# Fitting a nanobody to a bacterial SCP2 domain

The surface this nanobody covers is a methionine-rich helical patch, bordered by strands and loops that offer backbone hydrogen bonds and an acidic side chain. It belongs to the target, a bacterial SCP2 domain-containing protein.

Target sequence: MSELTARDVIMRMPEAFQPDKAQGVNATIQYSLTGEGGGDWYIVIAEGTCSVHEGRAEKADVTLTMDARDFVDIATGKLDAMKAFMSGKLKVSGNMMLATRLTSFFRMG

Starting nanobody: EVQLQASGGGLVQAGGSLRLSCAASGRTSNLFNMAWFRQAPGKEREFVTAILWRSGITSYTDSVKGRFTISRDNAKNTVYLEMNSLKPEDTAVYYCATRTLYTDSDGRQQPSDFYWGQGTQVTVSS

All structures and binding outcomes here are computed, not measured. Numbering is sequential along each chain and follows no antibody scheme. Residues belong to the binder unless marked as the target's, and CDR1, CDR2 and CDR3 are the binder's variable loops.

Each mutant is made from the reference, the best design so far, and compared with it. Its edits carry forward only if it becomes the new reference.

## 1. D113P

Problem: D113 in CDR3 has no lasting contact with the target. Does D113P help or hurt predicted binding?

Solution: Neither. Proline makes no lasting contact either, which probably explains why losing the charge matters little.

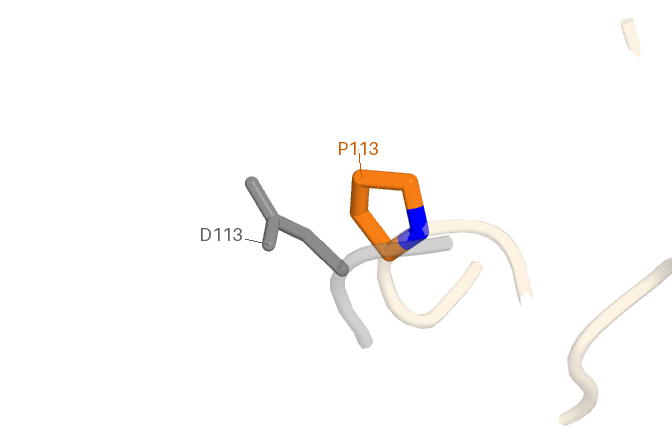
D113P, with the old side chain gray and the new one orange; target residues, blue in other close-ups, are too distant to draw. Throughout, dashed lines are the polar contacts of just the one model drawn; some don't hold up in repeat predictions, and the text doesn't count them.

## 2. F32Y+N33M+S59M

Problem: In CDR1, F32 rests against target F85, M96 and T100, and N33 against target M86. S59 in CDR2 hydrogen-bonds to target D80 and touches target M82. Is F32Y+N33M+S59M a predicted improvement over the reference?

Solution: No, it's a large step backward. No reliable bound arrangement emerges, so contacts cannot show which edit is responsible.

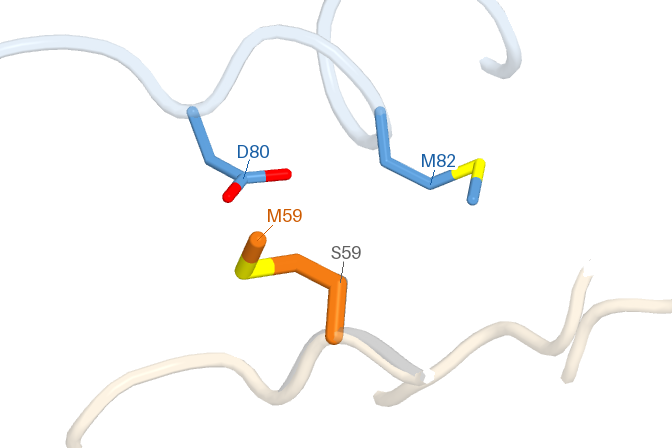
S59M, overlaid on the reference pose, with target D80 and M82.

## 3. F114W

Problem: F114 in CDR3 lies against target M86, S87 and G88. Say whether F114W raises predicted binding.

Solution: It doesn't; it lowers it sharply. The mutant cannot be placed with confidence. Tryptophan's larger ring may not fit against this end of the target helix.

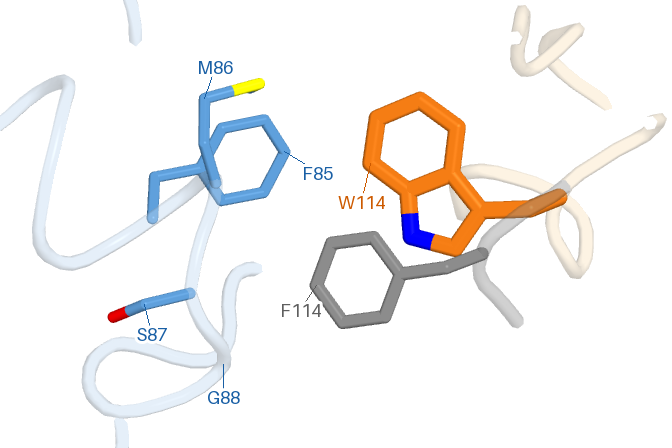
F114W with target F85, M86, S87 and G88.

## 4. F32Y+A50I+F114H

Problem: F32 meets target F85, M96 and T100, A50 in CDR2 meets target M82, and F114 meets target M86, S87 and G88. Does F32Y+A50I+F114H help or hurt modelled binding?

Solution: It hurts badly, leaving the pose uncertain. Added polarity at 32 and 114, or bulk at 50, could disturb nonpolar packing, but these effects cannot be separated.

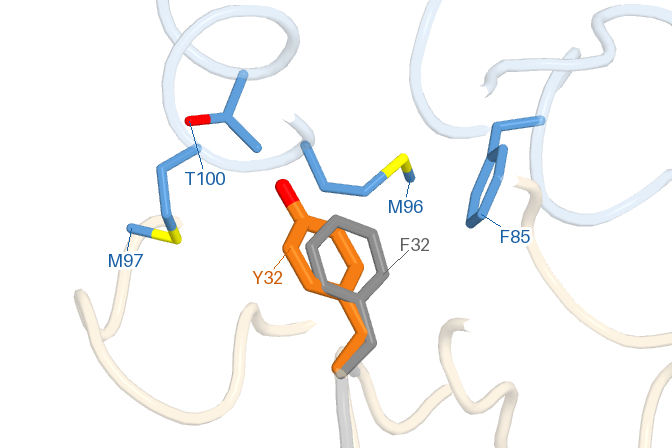
F32Y, overlaid on the reference pose, with target F85, M96, M97 and T100.

## 5. P111M

Problem: P111 in CDR3 sits against target F85. Is P111M expected to bind better than the reference?

Solution: No, it's a step backward. Methionine still reaches target F85, but F32 loses target M96, L52 loses target T100, and R54 loses target M97. These scattered losses suggest that proline's rigid ring helps seat the whole binder.

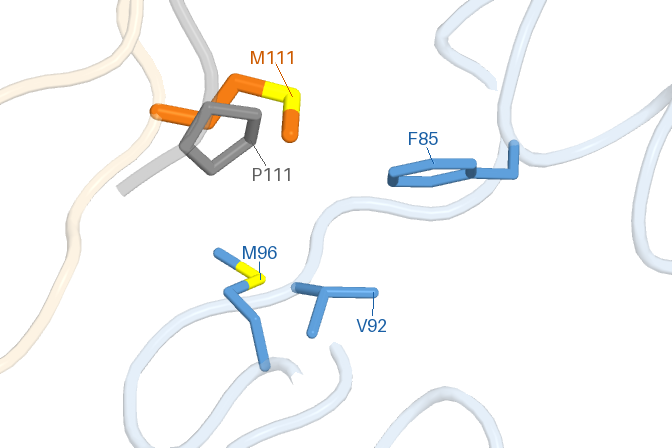
P111M with target F85, V92 and M96.

## 6. S59M+R108S+Q110S

Problem: S59 contacts target D80 and M82. In CDR3, R108 hydrogen-bonds to target T63 and the backbone of target A60 and S93, and lies against target G94. Q110 only grazes target V92 and S93. Say whether S59M+R108S+Q110S raises computed binding.

Solution: It doesn't; it lowers it greatly, and no dependable pose remains. Serine is probably too short to replace R108's hydrogen bonds, though the other edits may contribute.

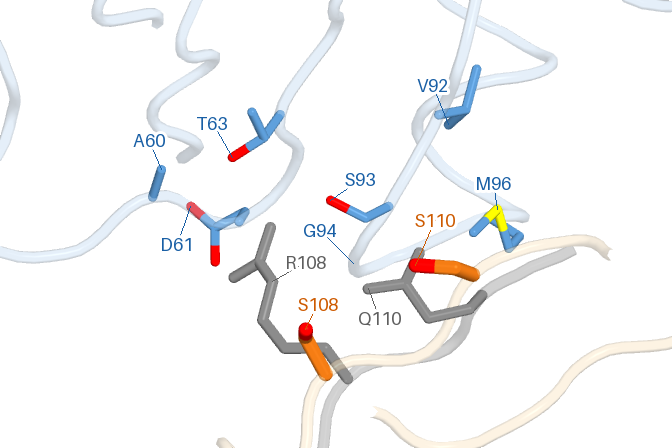
R108S+Q110S with target A60, D61, T63, V92, S93, G94 and M96.

## 7. N33I+S59R

Problem: N33 touches target M86, while S59 hydrogen-bonds to target D80 and touches target M82. Does N33I+S59R help or hurt predicted binding?

Solution: It helps greatly, and this mutant becomes the reference. I33 nestles among target M82, F85 and M86. R59 forms a salt bridge with target D80 while keeping target M82, and R99 gains contact with target M86. Isoleucine plausibly suits this greasy patch better than polar asparagine, but the comparison cannot divide the credit.

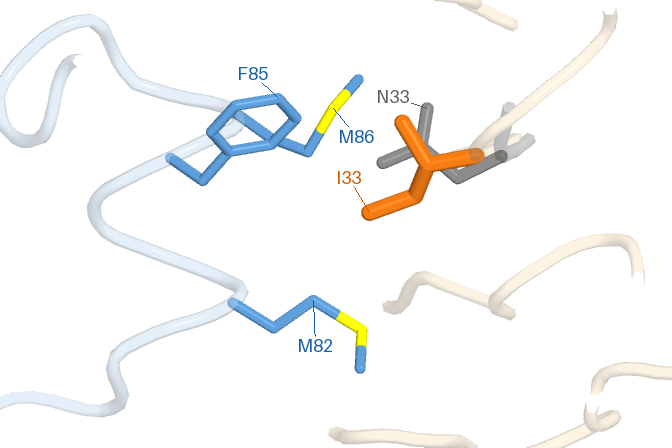
N33I with target M82, F85 and M86.

## 8. F32Y+R59N+T98V

Problem: F32 contacts target F85, M96 and T100, R59 pairs with target D80 and touches target M82, and T98 in CDR3 brushes target M86. Is F32Y+R59N+T98V a predicted improvement over the reference?

Solution: No, it's a large step backward, with no trustworthy pose to explain it. F32Y again accompanies a steep loss, but never appears alone.

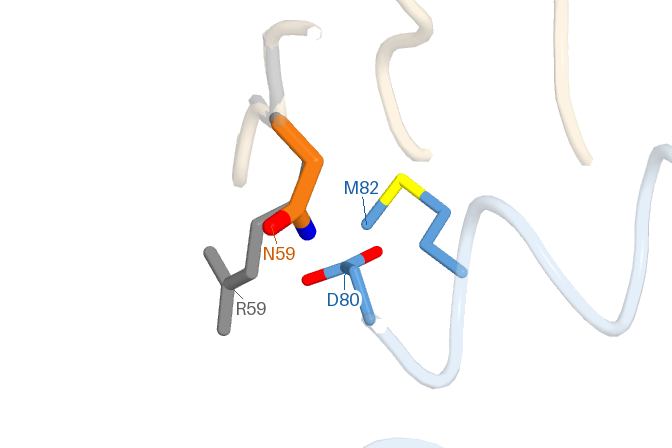
R59N, overlaid on the reference pose, with target D80 and M82.

## 9. A50T+L52G

Problem: In CDR2, A50 and L52 both touch target M82, and L52 also reaches target T100. Say whether A50T+L52G raises modelled binding.

Solution: It doesn't; it lowers it steeply, and the binder's placement is unresolved. Glycine may leave target M82 uncovered, or threonine may crowd it.

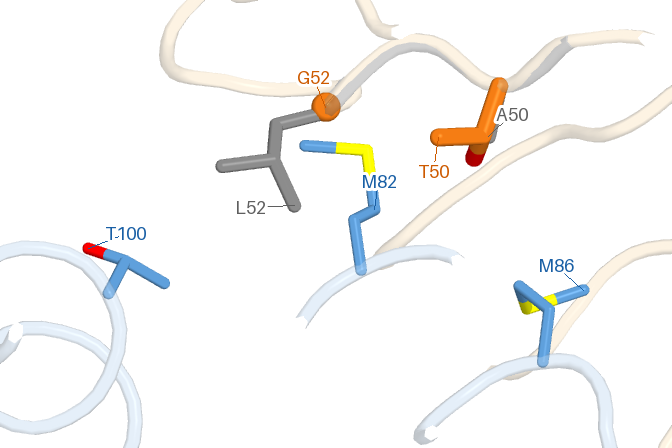
A50T+L52G, overlaid on the reference pose, with target M82, M86 and T100.

## 10. P111I

Problem: P111 rests against target F85. Does P111I help or hurt predicted binding?

Solution: It hurts badly. Isoleucine keeps target F85, but F32 loses target M96 and T100, and I33 loses target M82. Meanwhile F47 gains target S87, and A50 and L52 gain target M86. As with methionine, the binder appears to shift, and the new contacts do not compensate.

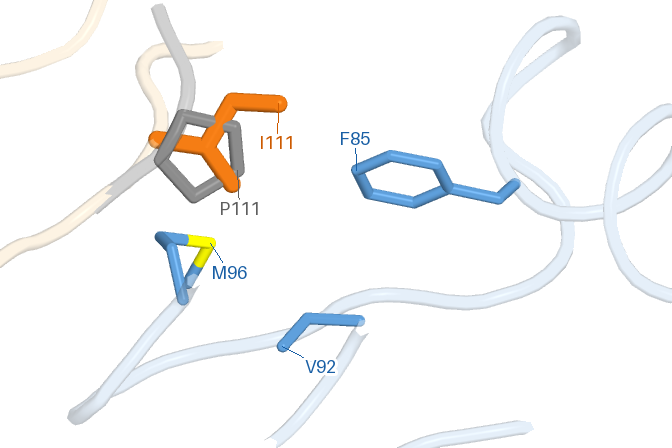
P111I with target F85, V92 and M96.

## 11. Q109E

Problem: Q109 in CDR3 makes a backbone-to-backbone hydrogen bond with target G94 and leans on target M96. Is Q109E a predicted improvement over the reference?

Solution: No, it's on par. Glutamate keeps those contacts and adds a hydrogen bond to the backbone of target M96, while R108 loses target G94. The similarly shaped side chains probably support the backbone pairing equally well.

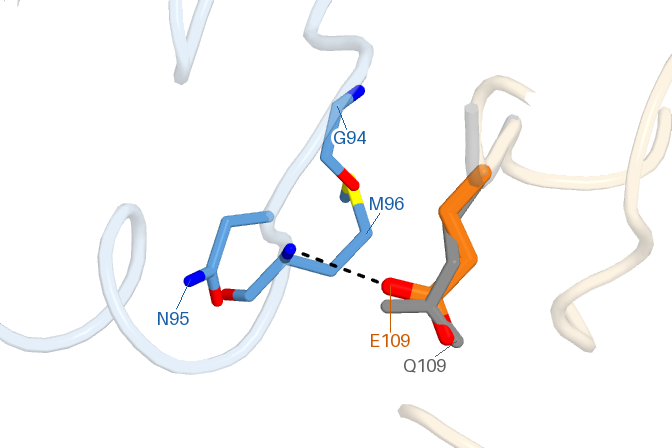
Q109E with target G94, N95 and M96.

## 12. L52I+R59E+A97F

Problem: L52 touches target M82 and T100, R59 contacts target D80 and M82, and A97 in CDR3 skims target M86. Say whether L52I+R59E+A97F raises computed binding.

Solution: It doesn't; it lowers it greatly, without yielding a credible pose. E59 might repel target D80, and the other edits might upset packing, but none is tested separately.

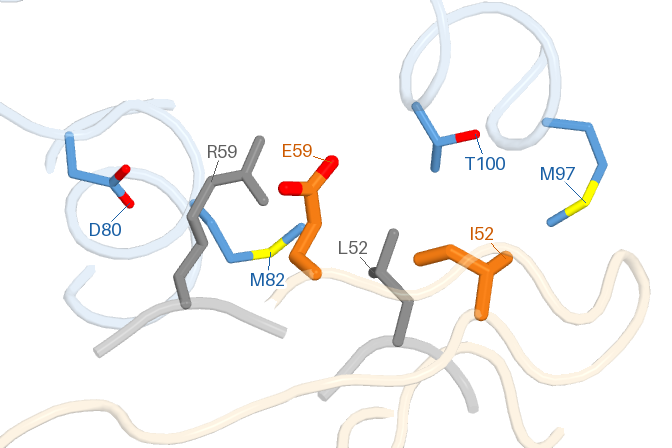
L52I+R59E with target D80, M82, M97 and T100.

## 13. I57G

Problem: I57 in CDR2 makes only glancing contact with target M82. Does I57G help or hurt modelled binding?

Solution: Neither. Glycine remains at the fringe of target M82, and P111 picks up target M96. The isoleucine side chain apparently contributes little.

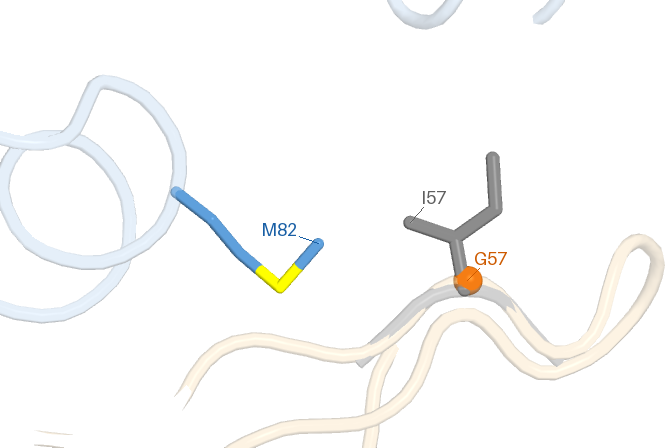
I57G with target M82.

## 14. R59S+T100E+Q109E

Problem: R59 forms a salt bridge with target D80 and touches target M82. The binder's T100, in CDR3, has no lasting target contact, and Q109 engages target G94 and M96. Is R59S+T100E+Q109E expected to bind better than the reference?

Solution: Yes, it's an improvement, and it becomes the reference. The restored S59 hydrogen-bonds to target D80 and touches target M82. E100 makes no persistent contact, and E109 adds a hydrogen bond to the backbone of target M96. These contacts do not explain the gain, since Q109E alone is neutral. The salt bridge does appear dispensable, which points indirectly to N33I as the useful edit in mutant 7.

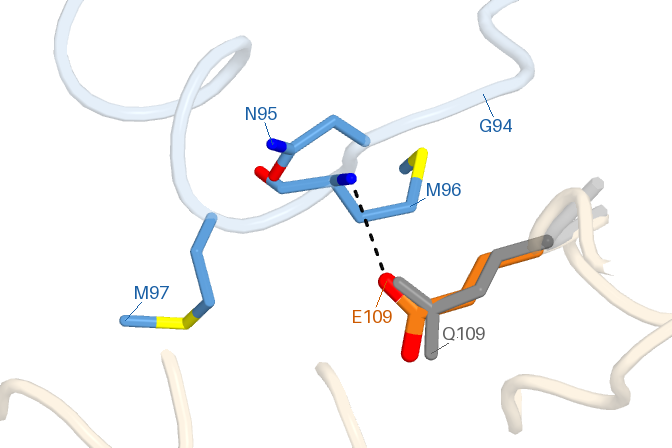
Q109E with target G94, N95, M96 and M97.

## 15. F32M+L101N+E109R

Problem: F32, the CDR3 residue L101 and E109 all contact target M96. F32 also meets target F85 and T100, and E109 pairs with target G94. Say whether F32M+L101N+E109R raises predicted binding.

Solution: It doesn't; it lowers it sharply, leaving the complex ill-defined. Together the edits may dismantle the packing around target M96.

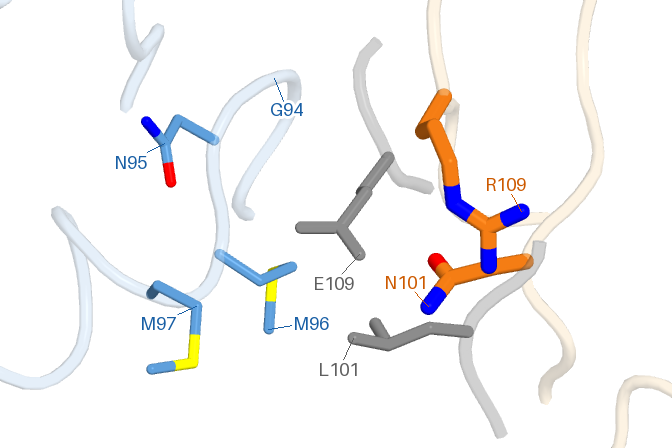
L101N+E109R with target G94, N95, M96 and M97.

## 16. F114V

Problem: In the current reference, F114 rests against target M86. Does F114V help or hurt predicted binding?

Solution: It helps, and this mutant becomes the reference. Valine keeps the same partner, so contacts alone do not explain the gain. Given the loss with tryptophan, a compact nonpolar side chain may simply fit more easily here.

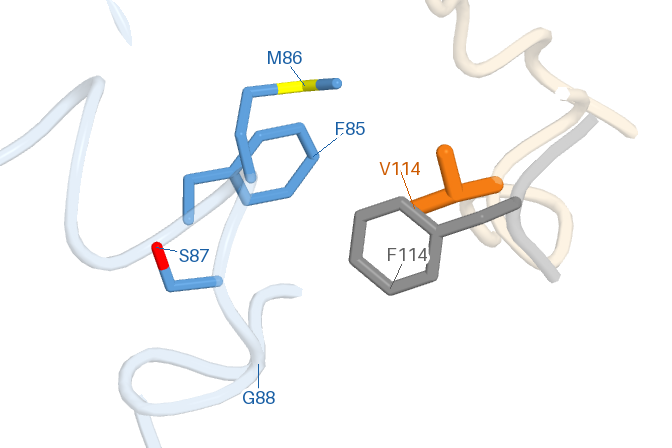
F114V with target F85, M86, S87 and G88.

## 17. E109Q

Problem: E109 hydrogen-bonds to the backbone of target G94 and M96 and lies against the latter. Is E109Q a predicted improvement over the reference?

Solution: No, it's on par, so E109 stays. Glutamine makes all the same contacts, suggesting that the negative charge is unnecessary.

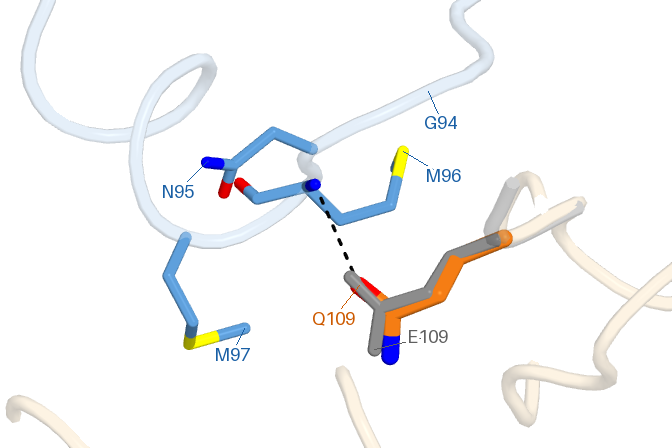
E109Q with target G94, N95, M96 and M97.

## 18. R108W+E109Y

Problem: R108 hydrogen-bonds to target A60, T63 and S93 and touches target G94, while E109 bonds to target G94 and M96. Say whether R108W+E109Y raises modelled binding.

Solution: It doesn't; it lowers it greatly. W108 still rests on target G94, but Y109 only grazes target G94 and M96, and both positions lose their hydrogen bonds. Aromatic bulk seems a poor substitute for polar pairing along this exposed backbone.

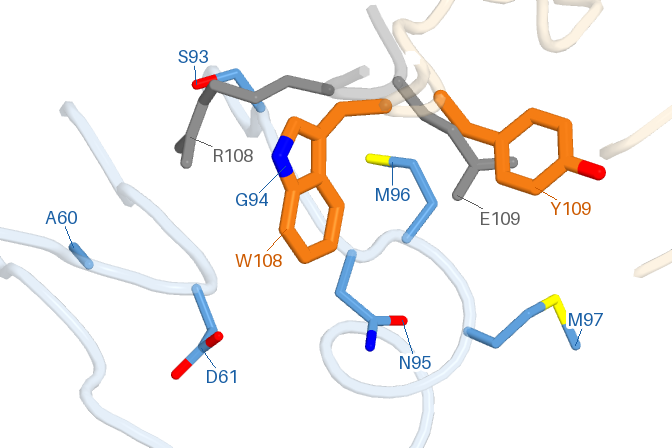
R108W+E109Y with target A60, D61, S93, G94, N95, M96 and M97.

## 19. F32M+P111S

Problem: F32 spans target F85, M96 and T100, and P111 touches target F85. Does F32M+P111S help or hurt predicted binding?

Solution: It hurts badly. Both new residues touch target F85, and Q110 gains target S93, but position 32 loses target M96 and T100. Either edit could be responsible, since replacing P111 alone also strips contacts from F32.

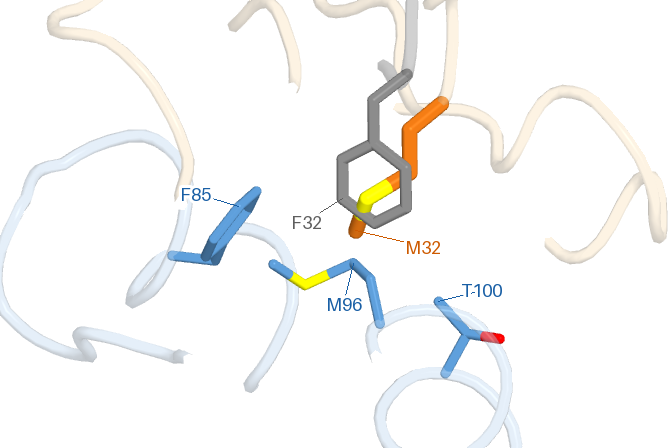
F32M with target F85, M96 and T100.

## The best design

Mutant 16 is the best overall, with predicted binding far better than that of the starting nanobody. It carries N33I+T100E+Q109E+F114V, with position 59 back at serine, and its interface is modelled with confidence.

Final sequence: EVQLQASGGGLVQAGGSLRLSCAASGRTSNLFIMAWFRQAPGKEREFVTAILWRSGITSYTDSVKGRFTISRDNAKNTVYLEMNSLKPEDTAVYYCATRELYTDSDGREQPSDVYWGQGTQVTVSS

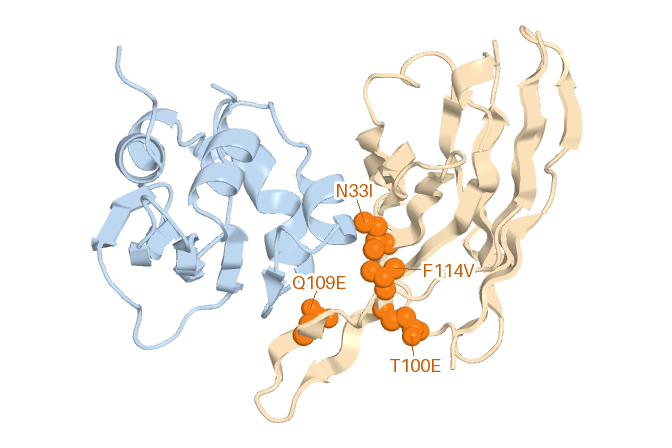
The final complex, with the target pale blue, the binder pale orange and side chains that differ from the start as orange spheres.

## What this target wants from a binder

The predictions favor snug nonpolar packing around target M82, F85, M86 and M96. F32 and I33 cover the heart of this patch, supported by L52 and L101, while A35, F37 and V114 meet target M86. Position 114 does better with compact valine than with phenylalanine or tryptophan. Position 111 favors proline, probably for the loop shape it holds.

Around the patch, the favored designs keep their hydrogen bonds: S59 to target D80, R99 to the backbone of target F85, R108 to target A60, T63 and S93, and glutamate or glutamine at 109 to the backbone of target G94 and M96. A salt bridge to target D80 appears optional, and the peripheral positions 57 and 113 tolerate the edits tried.

The predictions argue against replacing P111 or enlarging position 114. Less certainly, because the evidence comes from combined edits, they also discourage altering F32, removing nonpolar side chains at 52 and 101, and putting aromatic rings at 108 and 109.